# A minibinder for heptosyltransferase II

A loop phenylalanine marks this site on lipopolysaccharide heptosyltransferase II from Gammaproteobacteria, beside a hydrophobic patch with a basic rim. Nothing was measured experimentally; all structures and binding effects are computational predictions.

Target: MNILVIGPSWVGDMMMSHSLYQQLRIQYPHCNIDVMAPNWCKALLARMPEVRNAIEMPLGHGTFALGERYRLGKKLRGQYEMAIVLPNSLKSALIPLFAKISVRRGWKGESRYFLLNDLRNNKRDYPMMVQRYVALAFEKMPYRTRKQSRC

Starting binder: NAKELKKMEAFGMKKLIKILKEYEESMEKGELNEEEIDDILEKKLIKLDKEYAIEKKKLEEYEKKLN

The predicted pose of the binder on its target:
């Protein structure tokens, strides 16, 4: 199973995302994880053994660049079965959509309900950012079911 | 200002959402082939990029006059 992660833009958040990749490898031992990130994060990602490829995000902070996002997404078609979108912005979900990735997972944001088809809405259960990242490694679980499974 | 930039970005995002909803509806109908629908989407996205760039440039020029 090939997984595309849309990484965060800040180095501290990117470091915290390593816990997500570790958890994904536990649940899917043979998965391939590619991380799309700003070029300055590529050296950091290269030190994470769980990451197969660091894909350069060609677009800087504050750019609209919808045509470029479309063309990059089209280039990625057929390569991934799942995408996990870590930033909360609407634009961060565009490349996975244009790549026609079947499972597009992320936290509920303002205006991106149809861009992500595996929305998670229990962010309050995870007060720390690293917990919110790691939670995205798991298939959707009702809160009630999770409590009962500890019996 | 920063408030006008936020309003401009919000308006651009509303237009983007409309374009994406039209794209999804076209795919569900199946009346056009996927290549035609993709071509229409790409053209609309490029047009929105150009419109946004024009409005952003106008705002940047206005800010220079205030300095």
């Amino acid at each position: 199973m090939n997984i595309l992660v849309i990484g965060p833009s800040w180095v501290g958040d990117m470091m915290m995302s390593h816990s997500l990749y570790q958890q994904l490898r536990i649940q899917y031992p043979h998965c391939n994880i590619d991380v799309m990130a700003p070029n300055w994060c590529k050296a950091l990602l290269a030190r994470m053994p769980e990451v197969r490829n660091a894909i350069e995000m060609p677009l800087g902070h504050g750019t609209f660049a919808l045509g470029e996002r479309y063309r990059l997404g089209k280039k990625l078609r057929g390569q991934y079965e799942m995408a996990i979108v870590l930033p909360n912005s609407l634009k961060s979900a565009l490349i996975p959509l244009f790549a026609k990735i079947s499972v597009r997972r992320g936290w509920k944001g303002e205006s991106r309900y149809f861009l992500l088809n595996d929305l998670r809405n229990n962010k309050r259960d995870y007060p720390m950012m690293v917990q919110r990242y790691v939670a995205l490694a798991f298939e959707k679980m009702p809160y009630r079911t999770r409590k009962q499974s500890r019996c | 200002n920063a408030k006008e930039l936020k309003k401009m970005e919000a308006f651009g995002m509303k237009k983007l959402i409309k374009i994406l909803k039209e794209y999804e509806e076209s795919m569900e109908k199946g009346e056009l082939n996927e290549e035609e629908i993709d071509d229409i989407l790409e053209k609309k996205l490029i047009k929105l990029d150009k419109e946004y760039a024009i409005e952003k440039k106008k705002l940047e020029e206005y800010e220079k006059k205030l300095n």

The binder met the site with two helices. Each trial made replacements in the incumbent, the best design so far, and was judged against it. Replaced residues are always the binder's, and their contact partners the target's.

## The hydrophobic patch and the target's F64 loop

Trial 1 made L20->Y, K21->Y and Y52->D. L20 had touched target F98 and F114, K21 touched F114, and Y52 touched F64. The change seemed to hurt predicted binding badly. No reliable pose emerged, perhaps because of crowding on the patch and a charge beside F64.

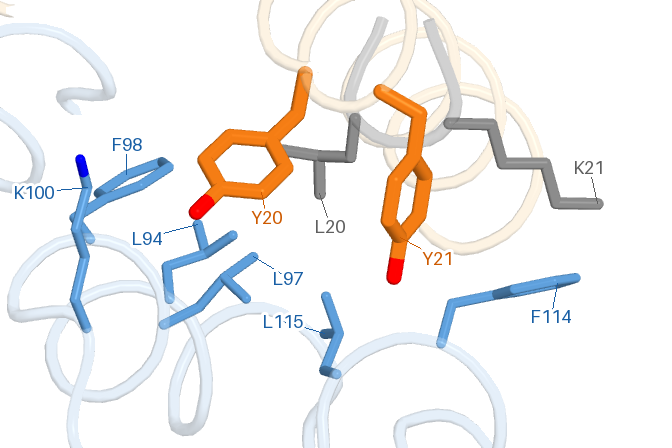
L20->Y and K21->Y near target F98 and F114, with old side chains gray, new ones orange and target residues blue. Here and below, any dashes link polar atoms that lie close in one sampled model; the text counts only contacts that most of the models share.

Trial 2 made L48->H and D49->E. L48 had touched target L66, while D49 hydrogen-bonded to the backbone of A65, L66 and G67. Think of the pair as a large downgrade to predicted binding. H48 touched F64 and L66, and E49 lost the A65 bond, suggesting that the longer acid fitted less well.

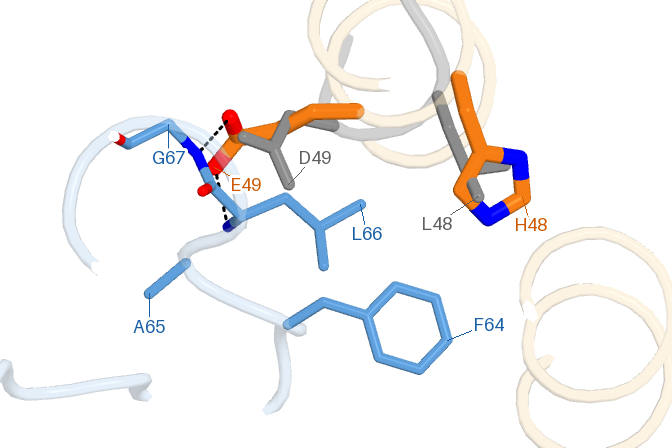
D49->E and L48->H beside target F64 through G67.

Trial 3 combined L45->I, L48->A, D49->G and Y52->E. L45 had rested against target L66, Y70 and F98, and the others along F64 through G67. Owing to these replacements, the modelled complex weakened greatly. Its pose was uncertain, plausibly because packing and backbone bonds were removed together.

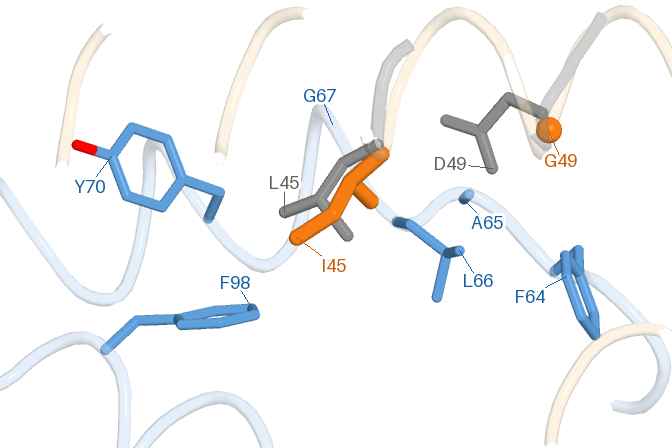
L45->I and D49->G near target L66, Y70 and F98, with the variant overlaid on the earlier pose.

Trial 4 made E34->A and D49->F, replacing the acids that met target K100 and the A65–G67 backbone. Where these were made, predicted affinity fell steeply. The binder had no dependable placement, possibly because neither new side chain could supply those polar bonds.

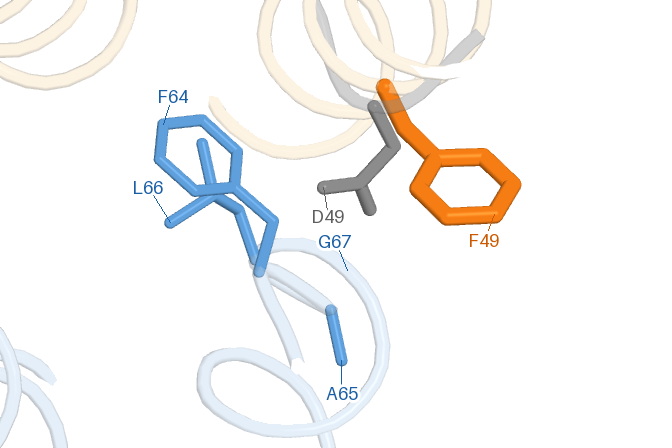
D49->F beside target F64 through G67, with the variant overlaid on the earlier pose.

## The first helix and the neighboring core

Trial 5 made G12->A and E24->Q. G12 had grazed target F64, and E24 had no regular partner. The change seemed to help predicted binding, and the variant became the incumbent. A12 settled against F64 and Q24 brushed L97 and F114, although binder D49 lost its A65 bond. Alanine's added methyl and preference for helices may have contributed, but neither replacement was tested alone.

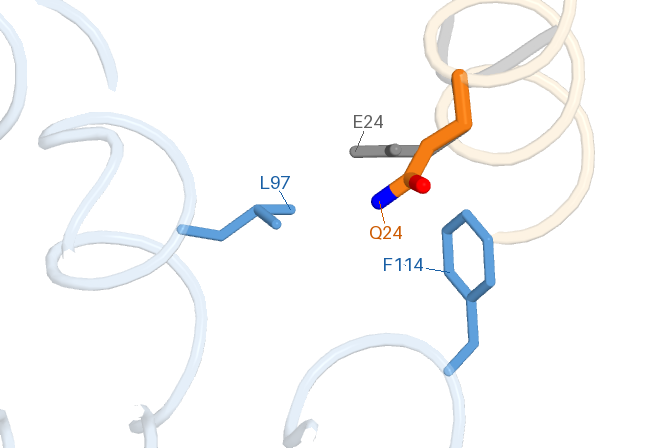
E24->Q near target L97 and F114.

Trial 6 combined E9->Y, A12->G, L45->F and E60->K. E9 had skimmed target G62 and K91, A12 met F64, L45 met L66, Y70 and F98, and E60 was unengaged. This amounted to a severe downgrade in predicted binding. Y9 reached F64 as G12 largely withdrew. F45 kept leucine's partners, but binder L41 lost F98, so the larger ring may have disturbed nearby packing.

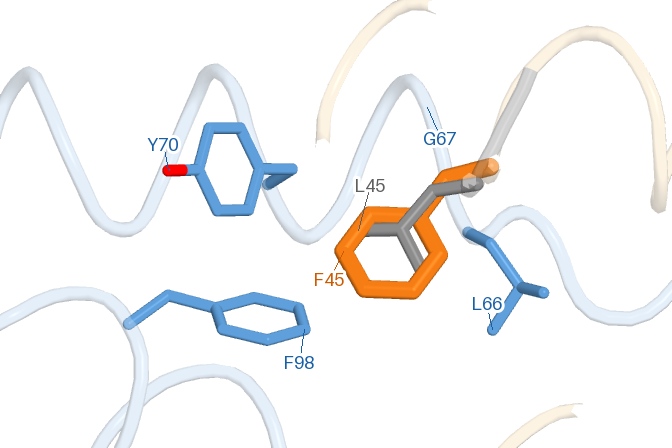
L45->F among target L66, Y70 and F98.

Trial 7 made E9->Y, at the position skimming target G62 and K91, with A2->S and N33->S, where there were no lasting contacts. Owing to this set, the modelled complex strengthened, and all three were carried forward. Y9 lay against F64 and hydrogen-bonded to K91, while binder M13 lost K91. Tyrosine was the likeliest contributor, though the serines could have acted indirectly.

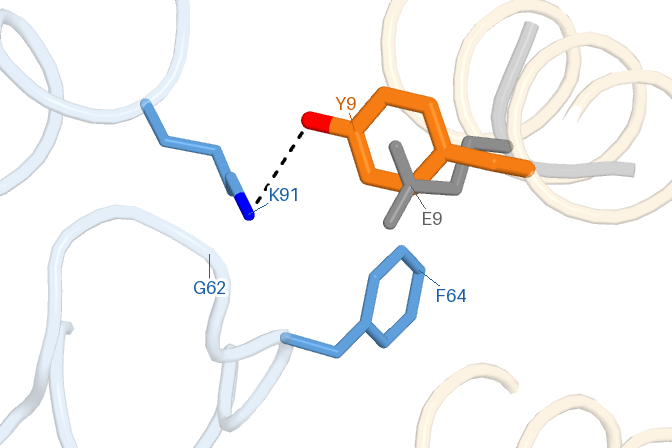
E9->Y near target G62, F64 and K91.

## The central contacts and their flanks

Trial 8 made L41->A, I46->K and D49->S. L41 had touched target Y70 and F98, I46 grazed G67 and R71, and D49 bonded to the L66 and G67 backbone. With these in place, predicted affinity dropped sharply. A41 lost contact, S49 kept only the L66 bond, and K46 approached R71. Charge repulsion probably compounded the lost contacts.

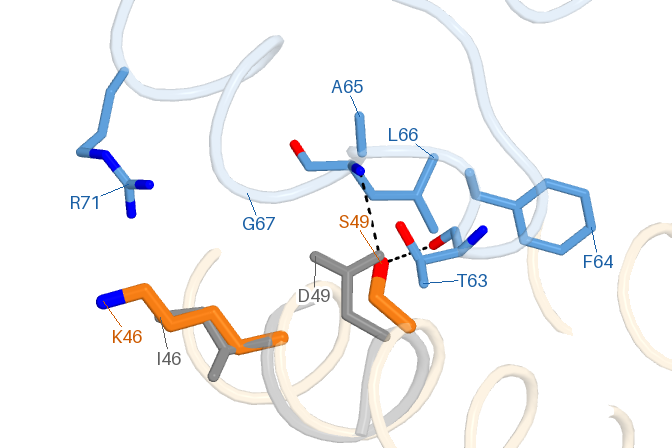
D49->S and I46->K near target L66, G67 and R71.

Trial 9 made Y9->Q, L45->I and Y52->V. Both tyrosines had touched target F64, Y9 also bonded to K91, and L45 spanned L66, Y70 and F98. The change appeared to hurt modelled binding greatly. V52 retained F64, Q9 merely brushed it, and I45 kept only L66. Isoleucine branches nearer the backbone, which may have limited its reach.

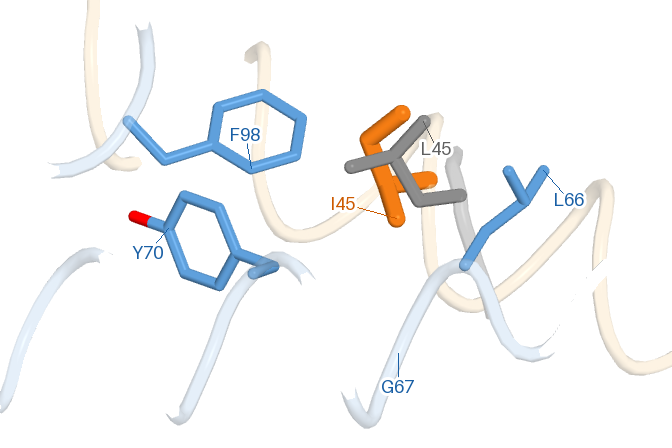
L45->I beside target L66, Y70 and F98.

Trial 10 made L20->Y, E34->D and E42->D. L20 had nestled among target L94, F98, F114 and L115, while E34 paired with K100 and E42 met Y70 and R71. Think of this set as a major downgrade to computed binding. Y20 touched just L97 and F98, D34 lost K100, and D42 kept its partners. Tyrosine may have been too bulky at 20, and aspartate too short at 34.

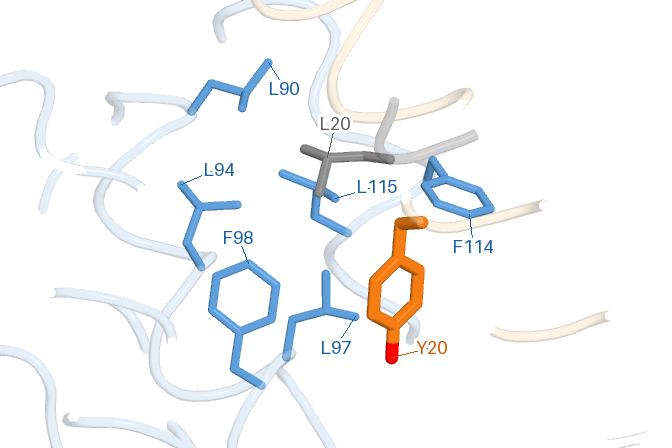
L20->Y among target L94, L97, F98 and F114.

Trial 11 combined L16->M, Y23->R, L48->G and D49->Y. L16, L48 and D49 had all contacted target L66, and Y23 grazed K100. Owing to these replacements, the predicted complex weakened drastically. No pose was trustworthy; losing both the leucine at 48 and the backbone-binding acid was a plausible cause.

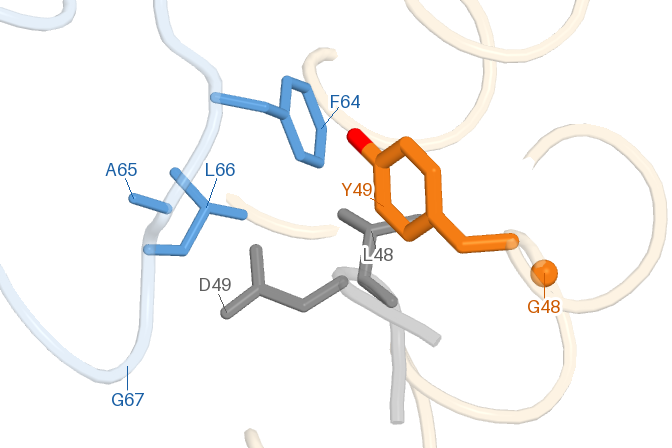
D49->Y and L48->G near target F64 through G67, with the variant overlaid on the earlier pose.

Trial 12 made K21->Y and D49->M. K21 had bonded to target Y113 and touched F114, while D49 held the L66 and G67 backbone. Where these were made, expected affinity slipped a long way. Both new residues touched the target without those hydrogen bonds, and binder L48 lost F64 and L66. Nonpolar contact apparently could not compensate.

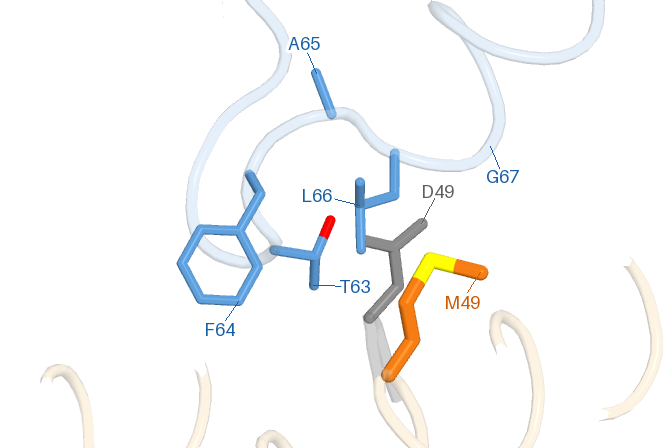
D49->M beside target A65, L66 and G67.

## Around the target's Y70 and L66

Trial 13 combined M8->I, F11->N, E42->Y and K50->I. Only E42 had engaged the target, touching Y70 and forming a salt bridge with R71. The change seemed to help computed binding, and this variant became the incumbent. Y42 lay against G67 and Y70 and hydrogen-bonded to R71. Broader packing with a polar link preserved may explain the gain, though the other replacements could have contributed.

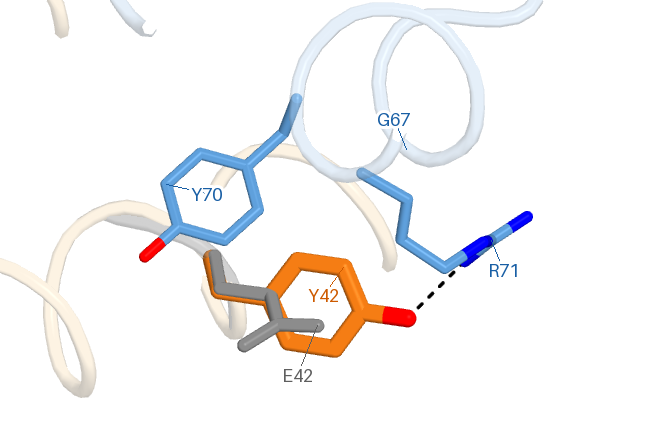
E42->Y beside target G67, Y70 and R71.

Trial 14 made A12->P, I17->V, L45->E and D49->N. A12 had touched target F64, I17 touched L90 and F114, and L45 and D49 met L66 and its neighbors. The set counted as a large downgrade to predicted binding. The pose was unresolved; proline may have disrupted the first helix while glutamate brought charge into the hydrophobic patch.

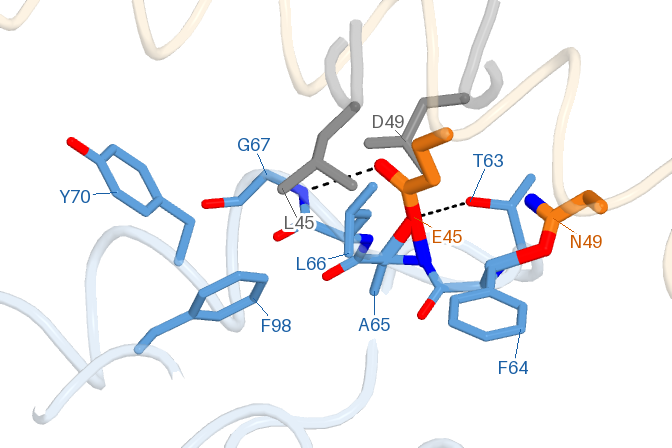
L45->E and D49->N near target L66, G67, Y70 and F98.

Trial 15 made Y9->K, L16->A and D49->E. Y9 had engaged target F64 and K91, L16 touched L66, and D49 bonded to the L66 and G67 backbone. Owing to this trio, the computed complex became far weaker. E49 kept those bonds, but K9 disengaged and A16 scarcely reached L66, so lost packing probably mattered.

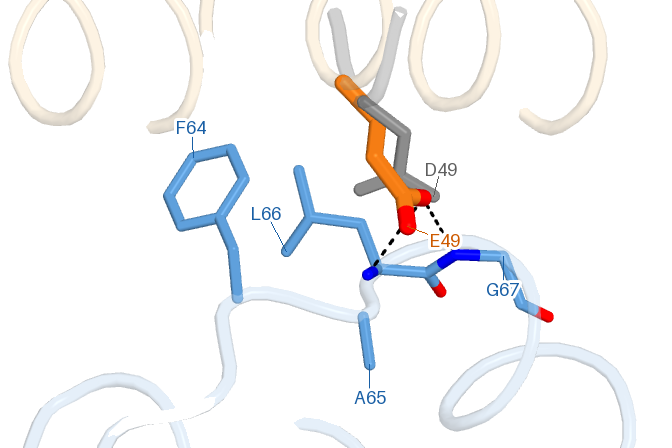
D49->E beside target F64 through G67.

Trial 16 made L45->G and Y52->E, replacing the leucine against target L66, Y70 and F98 and the tyrosine against F64. With both made, predicted affinity plunged. No convincing pose remained, likely reflecting lost hydrophobic surface and a helix loosened by glycine.

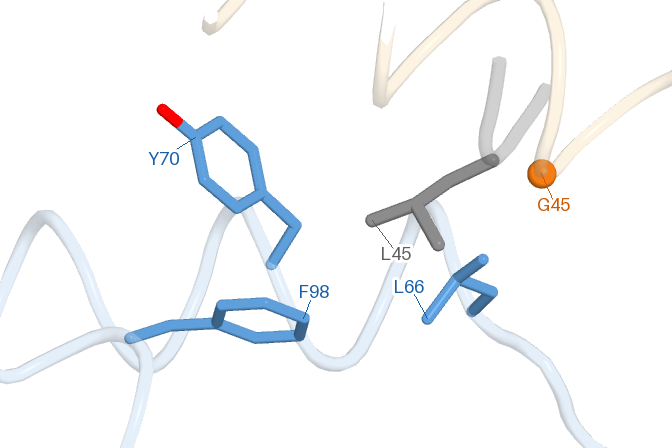
L45->G near target L66, Y70 and F98.

Trial 17 made L16->M and E34->R, whose old side chains had met target L66 and K100, respectively. The change seemed to hurt predicted binding. M16 kept L66 and added L90, but R34 only grazed K100. Replacing a salt bridge with like charges may have outweighed the extra packing.

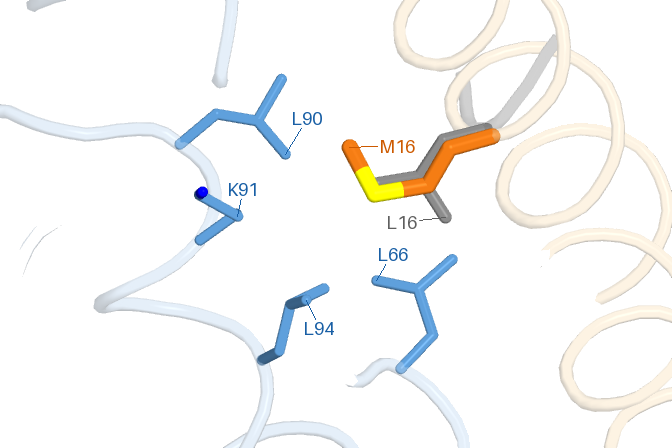
L16->M near target L66 and L90.

Trial 18 made Y9->P and L45->I. Y9 had held target F64 and K91, and L45 touched L66, Y70 and F98. Think of the pair as a steep downgrade to modelled binding. P9 only brushed F114, I45 again kept just L66, and binder Y42 lost G67, suggesting that the binder had shifted into a poorer fit.

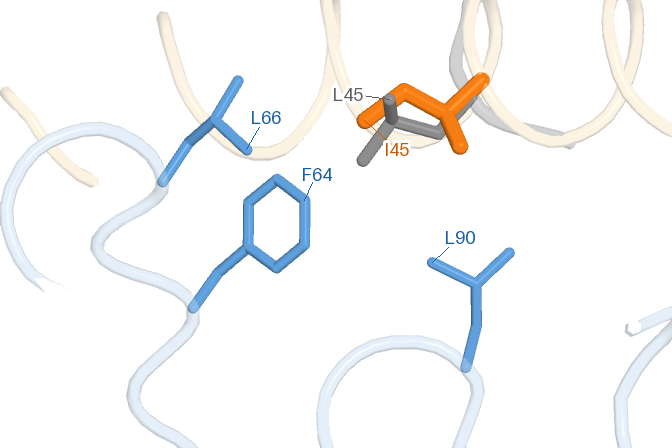
L45->I near target F64, L66 and L90, with the old binder overlaid on the new pose.

## The whole interface

The best design came from trial 13 and was predicted to bind far better than the start, with a confidently modelled interface. It carried A2->S, M8->I, E9->Y, F11->N, G12->A, E24->Q, N33->S, E42->Y and K50->I.

Final binder: NSKELKKIYANAMKKLIKILKEYQESMEKGELSEEEIDDILYKKLIKLDIEYAIEKKKLEEYEKKLN

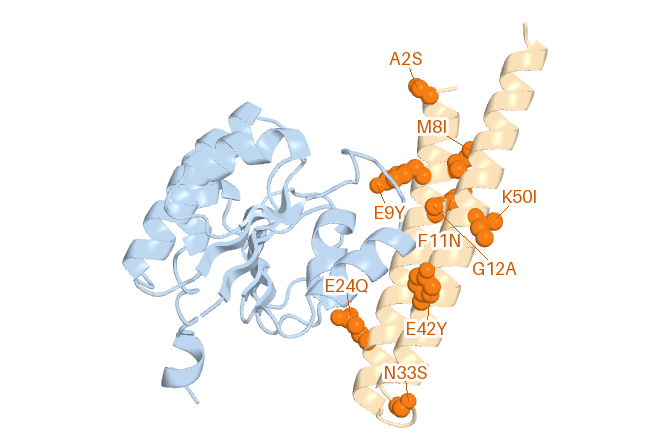
The final complex, with the target pale blue, the binder pale orange and side chains that differ from the start as orange spheres.

The predictions favored a core of binder leucines: L45 against target L66, Y70 and F98, L20 against L94, F98, F114 and L115, and L16, L41 and L48 in support. They also favored aspartate at 49, bonded to the backbone at the start of the target's L66 helix. Every variant that replaced L45 or D49 fared far worse, although each carried other replacements too.

Around that core, the preferred design surrounded target F64 with Y9, A12, L48 and Y52. Tyrosines at 9 and 42 combined packing with hydrogen bonds to target K91 and R71, while acids at 34 and 38 met the basic rim at K100 and R77. The predictions argued against aromatics at 20 or 45, smaller or beta-branched substitutes for core leucines, prolines in the first helix, and positive charges facing that rim.